User: What surface of the target does this antibody Fv cover?

The target is the protein component of ribonuclease P from Bacillota: MKFTVTIKRNHEFQRLYHKGKSAVTPYLALYCRKNRRMENRLGLTVGKKVGGAVTRNRVRRRVREIYRLHEGELRPGYDIVVVARVKAAFATYRQLERSFLSLADKLGLKAREAGEP

The starting design is: VH: EVQLQESGPSLVKPSQTLSLTCSVTGDRLKYYFQSWIRKFPGNKLEYMGYISYTGDTYYHPSLKSRISITRDTSKNQHYLQLSSVTTEDTATYYCANPLLEYWGEGTLVTVSA VL: DIVLTQSPATLSVTPGDSVSLSCRASQSIDTSLHWYQQKSHESPRLLIKYASQSMSGIPSRFSGSGSGTDFTLSINSVETEDFGMYFCQQGHDRSLTFGGGTKLEIK

Computed backbone of the complex, before any changes:
């Protein structure tokens, strides 16, 4: 990821759950809050309810890849947490991708002039 | 290999607008933050602001009323304009991508009557 | 703005010495602290990002440490090419700030 740093500490996730704006689809929940930095910060949560370790790792990998590929379409300066919901285990990649992008748009994270080739 | 090069006048009169261009070769500028930094006599560095990969800008509050950073992604260039300059704006001006380790050579701009 | 205080202002050493350069922030900046080298008539060169992450091509004698408010750049066995100015810079706030610098000079 070129413009995003990973959120690793639990209290940073909790701050977003408590104080962030949020939206949901059947597959994902997205939490965000404006930060004071140049870059975005990203956290991913895939709870045990989603499935076993293999399933959770697959979902986590796919959501991270979706973020990575669309990073240039997102406005900088936000803390973002993506929470996979139980149905994410049964979603196609395209369903997860559309879900992520619709949530980002709903929360005002999408740039008006997304990075172009 | 990415290279950044500042260009523009080296002498500007008080009350005029300072205009500088940063030209980038070796990569596409629109995928990165592009920043302007200046170094005053006495080695003090001041961050002026950026234009992001999405075209969003940020300007340091002390400069907010006088600064404009714009870009032309088709020419792989970005631009600094600083209006109403005084002798206190005399500095070496750098364009940079500090998150990605690329700095221009810098250009000295002197503001003098 | 977040103030970065670098010390000492000047550090006079003989090649082969090991040295530590200090940067202290006026508030916690987690690990969002970066180190630059600037030699005479050159542009700044990024050495260390995020307190401890060495950039590609930087000699292993350079290392960074710290978090919160106190940060250190260490140079193990200084070489003649290392003399010059060293600046720290914070990225915790998008109003980026730089320290005043430490001059590393030959004794």
């Amino acid at each position: 990821m070129k413009f995003t740093v990973t959120i690793k500490r639990n209290h940073e996730f909790q701050r977003l759950y408590h104080k962030g704006k949020s939206a949901v689809t059947p597959y994902l929940a997205l939490y965000c809050r404006k930060n004071r930095r140049m870059e975005n910060r990203l956290g991913l949560t895939v709870g045990k309810k989603v499935g076993g370790a293999v399933t959770r790792n697959r979902v986590r990998r796919r959501v991270r890849e979706i973020y990575r590929l669309h990073e240039g379409e997102l406005r900088p300066g936000y803390d973002i947490v993506v929470v996979a919901r139980v149905k994410a285990a049964f979603a196609t990649y395209r369903q997860l991708e559309r879900s992520f992008l619709s949530l980002a748009d709903k929360l005002g994270l999408k740039a008006r002039e997304a990075g172009e080739p | 290999e990415v290279q950044l090069q500042e260009s523009g006048p080296s002498l500007v009169k008080p009350s005029q607008t300072l205009s500088l261009t940063c030209s980038v070769t070796g990569d596409r500028l629109k995928y990165y933050f592009q920043s302007w930094i200046r170094k005053f006599p006495g080695n003090k560095l001041e961050y002026m602001g950026y234009i992001s990969y999405t075209g969003d800008t940020y300007y340091h509050p002390s400069l907010k009323s006088r600064i404009s950073i714009t870009r032309d992604t088709s020419k792989n260039q970005h631009y600094l304009q600083l209006s109403s300059v005084t002798t206190e704006d005399t500095a070496t001006y750098y364009c940079a991508n500090p998150l990605l380790e690329y700095w221009g050579e810098g250009t000295l701009v002197t503001v003098s009557a | 703005d977040i103030v970065l205080t670098q010390s000492p202002a000047t550090l006079s050493v003989t090649p082969g010495d090991s040295v530590s350069l200090s940067c202290r922030a006026s508030q916690s900046i987690d690990t969002s602290l970066h180190w630059y080298q600037q030699k005479s008539h050159e542009s700044p060169r990024l050495l260390i990002k995020y307190a401890s992450q060495s950039m590609s091509g930087i000699p292993s004698r350079f290392s960074g440490s710290g978090s919160g408010t106190d940060f250190t750049l260490s140079i193990n066995s200084v070489e003649t090419e290392d003399f010059g100015m060293y600046f720290c810079q914070q990225g915790h706030d998008r109003s980026l700030t730089f320290g005043g610098g430490t001059k590393l000079e030959i004794k």

Model: It covers a patch assembled mostly from loops: Phe3, Arg36 to Glu39, Gly72 to Pro76, and the C-terminal tail. Binder residues carry VH or VL, numbered sequentially along each chain; unprefixed residues belong to the target. Every structure, and every rise, fall or tie in binding, is computed rather than measured.

User: VH Tyr50 in CDR-H2 and VL Leu96 in CDR-L3 both rest against Met38. What does VH Tyr50→Glu + VL Leu96→Val do to complex formation?

Model: It is predicted to be strongly disfavoured, so the starting design remains the incumbent, the best so far. No reliable pose emerges. A charge and a shorter side chain probably make poor surroundings for a hydrophobic methionine.

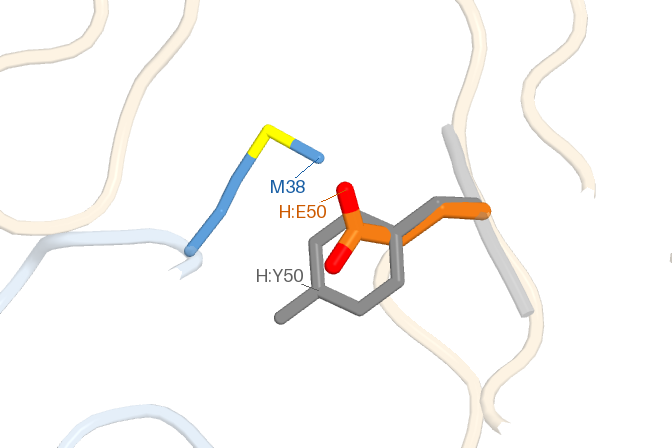
VH Tyr50→Glu near Met38, with the variant overlaid on the earlier pose, the old side chain gray, the new orange and target residues blue. Only one of the repeated predictions is pictured each time, with dashes for its possible hydrogen bonds; a bond that most other predictions lack is treated as absent in the text.

User: VL Ser32 in CDR-L1 grazes Arg37. With VL Ser32→Phe + VL Leu96→Phe, again at Met38, is binding tightened or loosened?

Model: Greatly loosened, by the look of the prediction, and the pose is again uncertain. Two added rings may crowd this loop, though neither is tested alone.

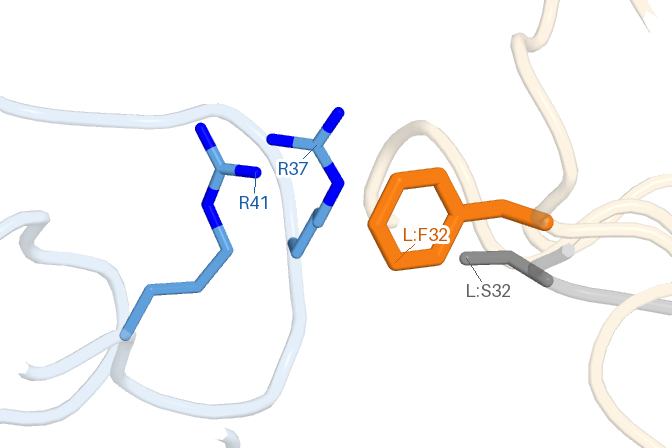
VL Ser32→Phe with Arg37 and Arg41.

User: VH Thr54 in CDR-H2 touches Ala111, while VH Pro98 in CDR-H3 has no lasting contact. Up, down or flat for VH Thr54→Val + VH Pro98→Asn?

Model: Up, as predicted, making this the incumbent. The valine keeps the Ala111 contact, and the asparagine brushes Phe3 and Met38. A methyl may suit alanine better than a hydroxyl does, or removing proline may relax the loop; the credit cannot be divided.

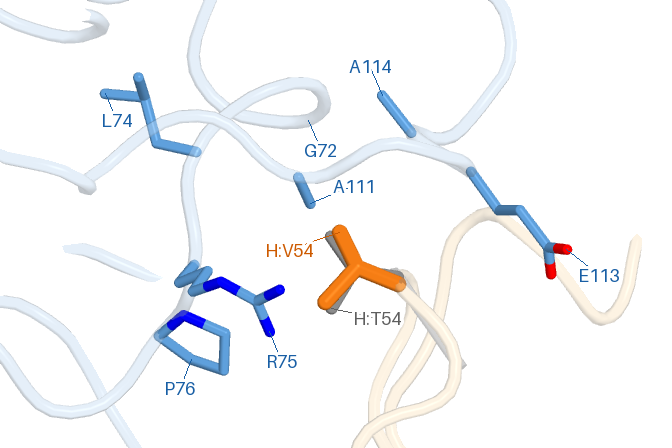
VH Thr54→Val with Ala111, Arg75, Pro76 and neighbours.

User: VH Tyr32 in CDR-H1 now only skims Phe3. How does VH Tyr32→Gly affect complex formation?

Model: It is predicted to be favoured, and the change is kept. Glycine still skims Phe3, and VH Tyr31 gains a backbone hydrogen bond to Lys2, although VL Tyr50 loses contact with Val5. Shedding a little-used ring may let CDR-H1 settle against the target's N-terminus.

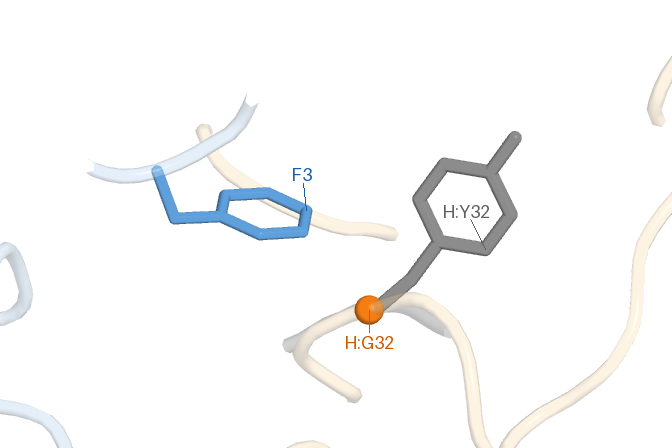
VH Tyr32→Gly beside Phe3.

User: VH Tyr50 meets Met38, and VH Leu99 in CDR-H3 lies against Met38 and Glu39. Does VH Tyr50→His + VH Leu99→Pro tighten or loosen binding?

Model: It loosens it in the model, so the incumbent stands. Both new residues reach Met38, but proline misses Glu39, and VL His92 loses its hydrogen bond to Arg37. The smaller pair probably supports this loop less well.

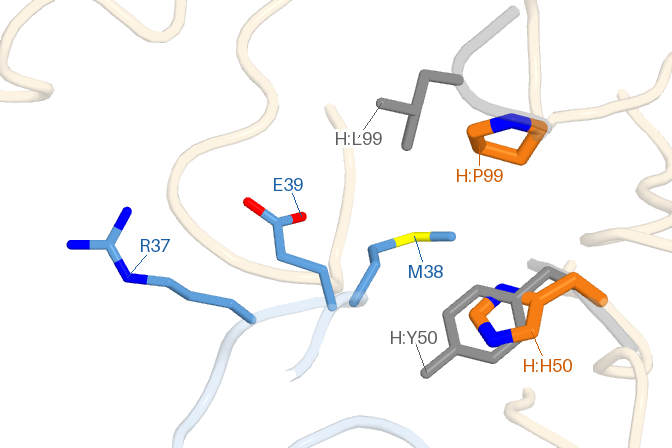
VH Tyr50→His + VH Leu99→Pro with Arg37, Met38 and Glu39.

User: VL His92 in CDR-L3 hydrogen-bonds to Arg37. Up, down or flat with VL His92→Gln?

Model: Flat, by prediction, so histidine stays. Glutamine makes the same bond, suggesting that another acceptor can do the job. VL Arg94 adds a hydrogen bond to the Arg37 backbone without evident benefit.

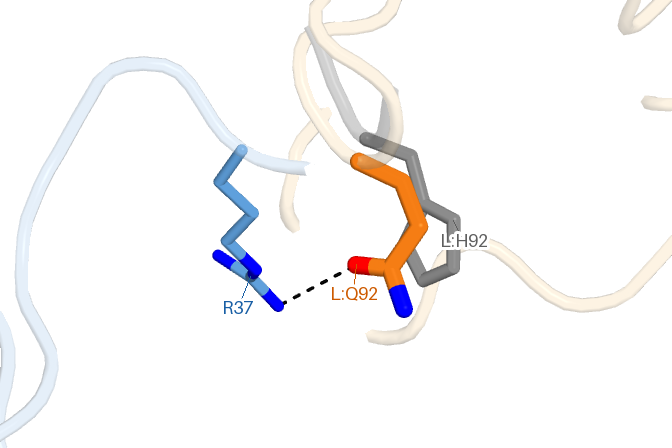
VL His92→Gln beside Arg37.

User: VH Tyr53 in CDR-H2 nestles among Phe3, Gly72 and Pro76 and hydrogen-bonds to the Leu74 backbone. What happens to complex formation with VH Tyr53→Arg?

Model: It is predicted to be disfavoured, and tyrosine stays. Arginine keeps only the Gly72 contact, and the VH Tyr31 bond to Lys2 also goes. A flexible, charged chain seems a poor substitute for a ring that fills the site and positions a hydroxyl.

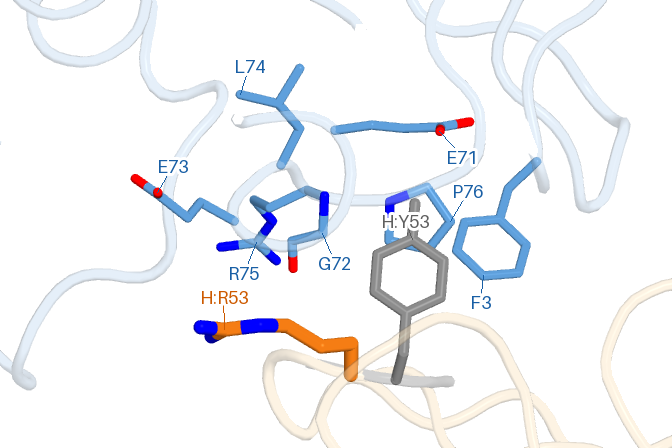
VH Tyr53→Arg with Phe3, Gly72, Leu74, Pro76 and neighbours.

User: VL Arg94 in CDR-L3 lies along Arg36, Arg37 and Met38, bonding backbone to backbone with Arg36. Is binding tighter or looser with VH Tyr50→Trp, beside Met38, + VL Arg94→Thr?

Model: Much looser, the prediction suggests, and the incumbent holds. Tryptophan still touches Met38. Threonine keeps the backbone bond and both arginine contacts but no longer reaches Met38. Lost cover for the methionine, the larger ring, or both could be responsible.

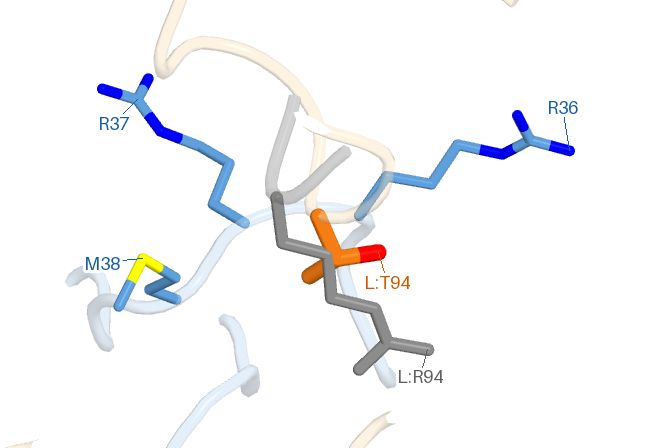
VL Arg94→Thr with Arg36, Arg37 and Met38.

User: In CDR-H1, VH Tyr31 has its backbone bond to Lys2, and VH Phe33 contacts Phe3, Met38 and Pro76. Up, down or flat for VH Tyr31→Ile + VH Phe33→Trp?

Model: Far down, as computed; neither is kept. Isoleucine loses the Lys2 bond and merely brushes Phe3 and Gly72. Tryptophan keeps all three partners, but VH Ser52 parts from Pro76 and VL Arg94 from Met38, so its bulk may displace neighbours.

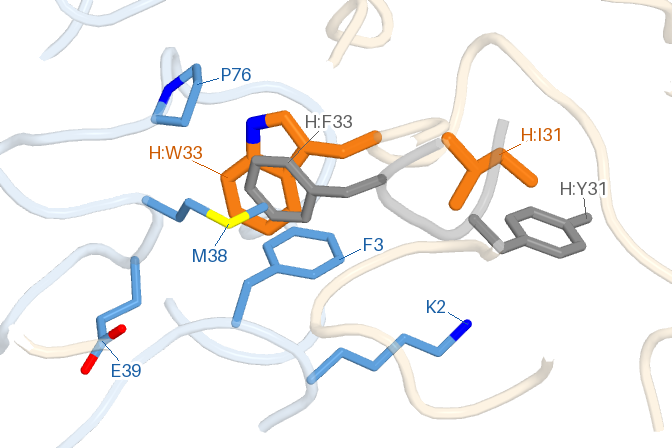
VH Tyr31→Ile + VH Phe33→Trp with Lys2, Phe3, Met38, Glu39 and Pro76.

User: What does VH Tyr50→Lys + VL His92→Arg, at the Met38 and Arg37 contacts respectively, do to complex formation?

Model: It is predicted to be heavily disfavoured, leaving the incumbent in place. There is no dependable pose to inspect, but two extra positive charges facing an arginine-rich loop could well be repelled.

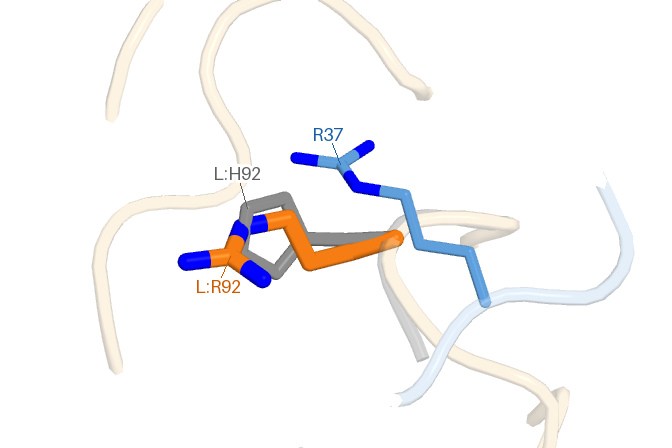
VL His92→Arg near Arg37, with the variant overlaid on the earlier pose.

User: Does VL His92→Glu, replacing that same partner of Arg37, tighten or loosen binding?

Model: Seemingly neither, in the model, so it is not adopted. Glutamate forms salt bridges with Arg36 and Arg37, while VH Tyr31 loses its Lys2 bond. That loss, or the cost of stripping water from the charges, may cancel the gain.

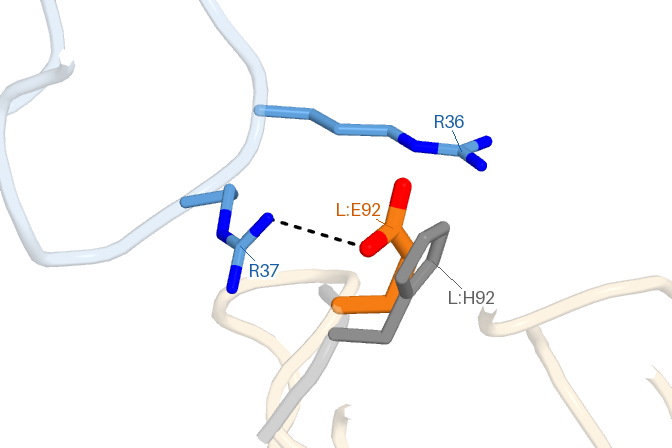
VL His92→Glu with Arg36 and Arg37.

User: VH Gly32 grazes Phe3, and VH Leu99 contacts Met38 and Glu39. Up, down or flat with VH Gly32→Ile + VH Leu99→Arg?

Model: Sharply down, by prediction; the incumbent stays. Arginine gains a salt bridge with Glu39 and a hydrogen bond to the Thr4 backbone but leaves Met38. Isoleucine finds no stable contact, and the Lys2 bond disappears. The new polar links apparently cannot offset those losses.

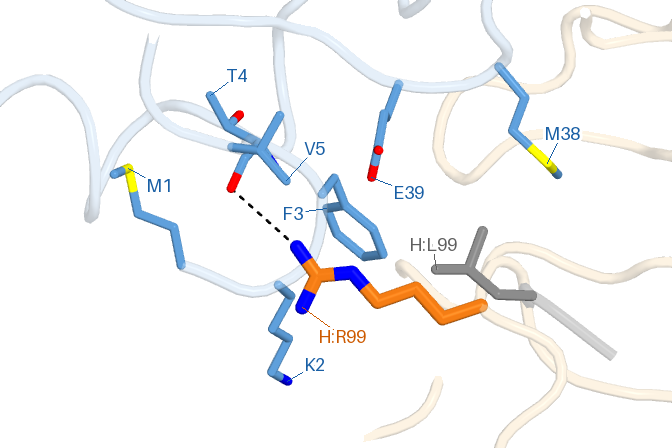
VH Leu99→Arg with Thr4, Met38, Glu39 and neighbours.

User: VH Tyr50 covers Met38, while VH Tyr53 holds Phe3, Gly72, Leu74 and Pro76. How does complex formation fare with VH Tyr50→His + VH Tyr53→Asp?

Model: It is predicted to be disfavoured, so both tyrosines stay. The pose shifts: histidine keeps Met38, but aspartate trades the ring's contacts for a salt bridge with Arg75. VH Phe33 also leaves Phe3, and VH Ser52 leaves Pro76. A charge pair seems not to replace that snug fit.

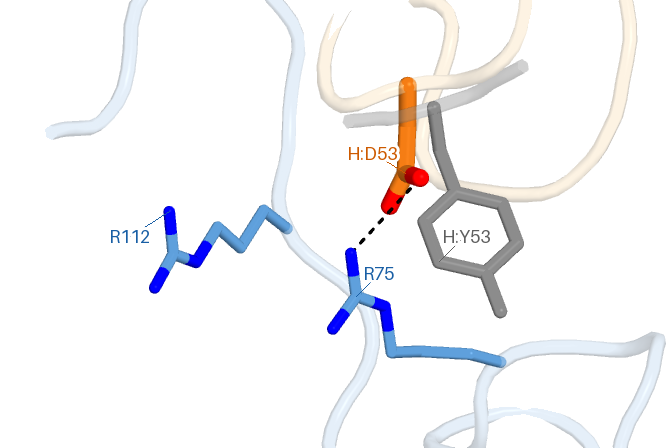
VH Tyr53→Asp with Arg75 and Arg112, the old binder overlaid on the new pose.

User: VH Tyr31 has the backbone bond to Lys2; VH Thr57 in CDR-H2 makes no persistent contact. Tightened or loosened with VH Tyr31→Arg + VH Thr57→Ile?

Model: Tightened, by the look of the prediction, and this becomes the incumbent. Arginine preserves the Lys2 bond and lies against Glu116, forming a salt bridge. Isoleucine stays clear of the target. Pairing with the acidic tail is a plausible explanation, though neither change is isolated.

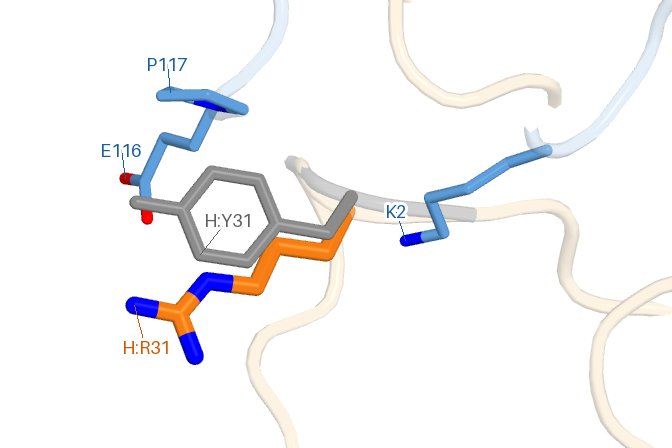
VH Tyr31→Arg with Lys2, Glu116 and Pro117.

User: VH Asp56 in CDR-H2 forms a salt bridge with Arg75. Up, down or flat for VH Asp56→Glu?

Model: Flat, as computed, so aspartate remains. Glutamate keeps the bridge and adds close contact with Arg75, while like charges approach elsewhere: VL Asp30 near Glu12, and VL Arg94 near Lys34. Either acid appears to serve.

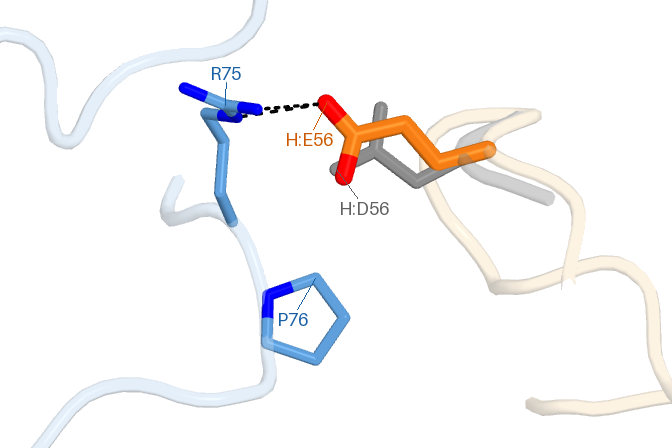
VH Asp56→Glu with Arg75 and Pro76.

User: What does VH Tyr53→Phe + VH Leu99→Tyr do to complex formation, at the residue bonded to Leu74 and the one against Met38 and Glu39?

Model: It is predicted to be strongly disfavoured, and the incumbent is unchanged. Phenylalanine keeps Phe3, Gly72 and Pro76 but lacks the hydroxyl for Leu74. The new tyrosine keeps leucine's partners, touches Phe3 and bonds to its backbone, while VL His92 loses close contact with Arg37. The missing hydroxyl or added bulk may matter, but the contacts do not readily explain so large a drop.

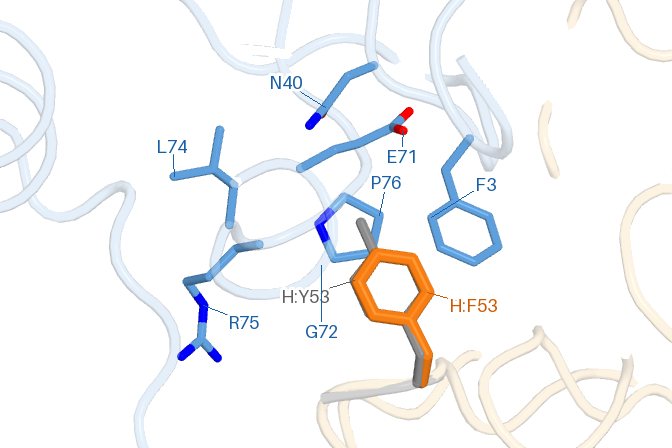
VH Tyr53→Phe with Phe3, Gly72, Leu74, Pro76 and neighbours.

User: At those same two contacts, does VH Tyr53→Lys + VH Leu99→Ala tighten or loosen binding?

Model: It loosens it greatly in the model, and neither is kept. Lysine touches Phe3 and Gly72 but misses Pro76 and the Leu74 bond. Alanine has no consistent contact, and VH Arg31 loses its Lys2 bond. Two hydrophobic patches are probably weakened at once.

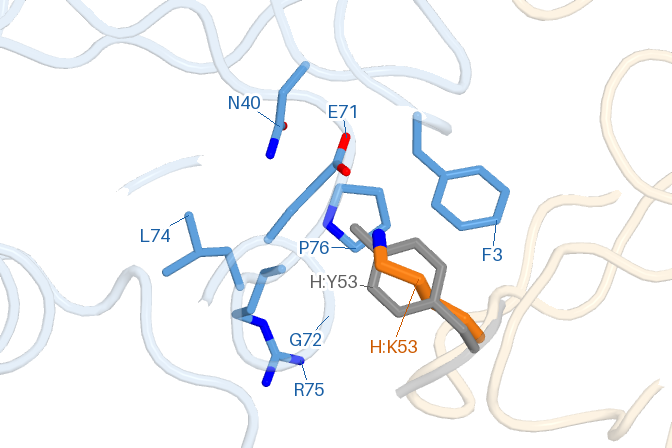
VH Tyr53→Lys with Phe3, Gly72, Leu74, Pro76 and neighbours.

User: Which design is best overall?

Model: The one carrying VH Tyr31→Arg + VH Tyr32→Gly + VH Thr54→Val + VH Thr57→Ile + VH Pro98→Asn. Its modelled interface is confident, and it is predicted to bind far better than the start.

Its sequence is: VH: EVQLQESGPSLVKPSQTLSLTCSVTGDRLKRGFQSWIRKFPGNKLEYMGYISYVGDIYYHPSLKSRISITRDTSKNQHYLQLSSVTTEDTATYYCANNLLEYWGEGTLVTVSA VL: DIVLTQSPATLSVTPGDSVSLSCRASQSIDTSLHWYQQKSHESPRLLIKYASQSMSGIPSRFSGSGSGTDFTLSINSVETEDFGMYFCQQGHDRSLTFGGGTKLEIK

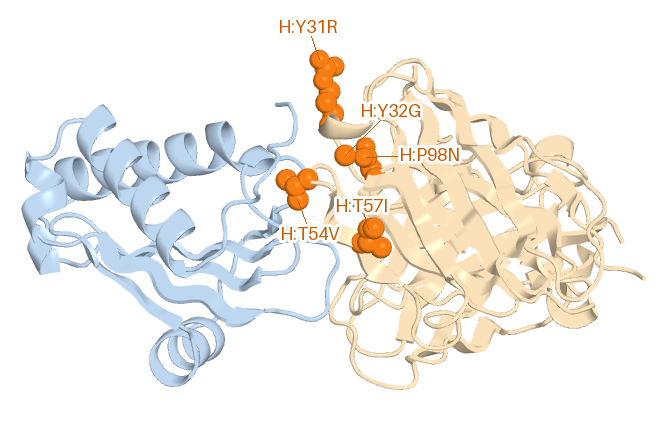
The final complex, with the target pale blue, the binder pale orange and side chains differing from the start as orange spheres.

User: What does this target want from a binder?

Model: The predictions favour hydrophobic cover for Phe3, Met38 and Pro76, supplied by VH Phe33, VH Tyr50, VH Leu99 and VL Leu96. Every design altering these fares worse, though always with a second change. VH Tyr53 offers both a ring and a hydroxyl for the Leu74 backbone, and no replacement tried matches it.

Around that core, they favour glycine at VH 32, either acid at VH 56 for Arg75, and a hydrogen-bond acceptor at VL 92 for Arg37, with VL Arg94 lying along that loop. Arginine at VH 31 facing Glu116, valine at VH 54 and asparagine at VH 98 are supported only as parts of pairs.

They argue against enlarging or shrinking the side chains around Met38, adding positive charge near Arg36 and Arg37, and trading hydrophobic contacts for salt bridges.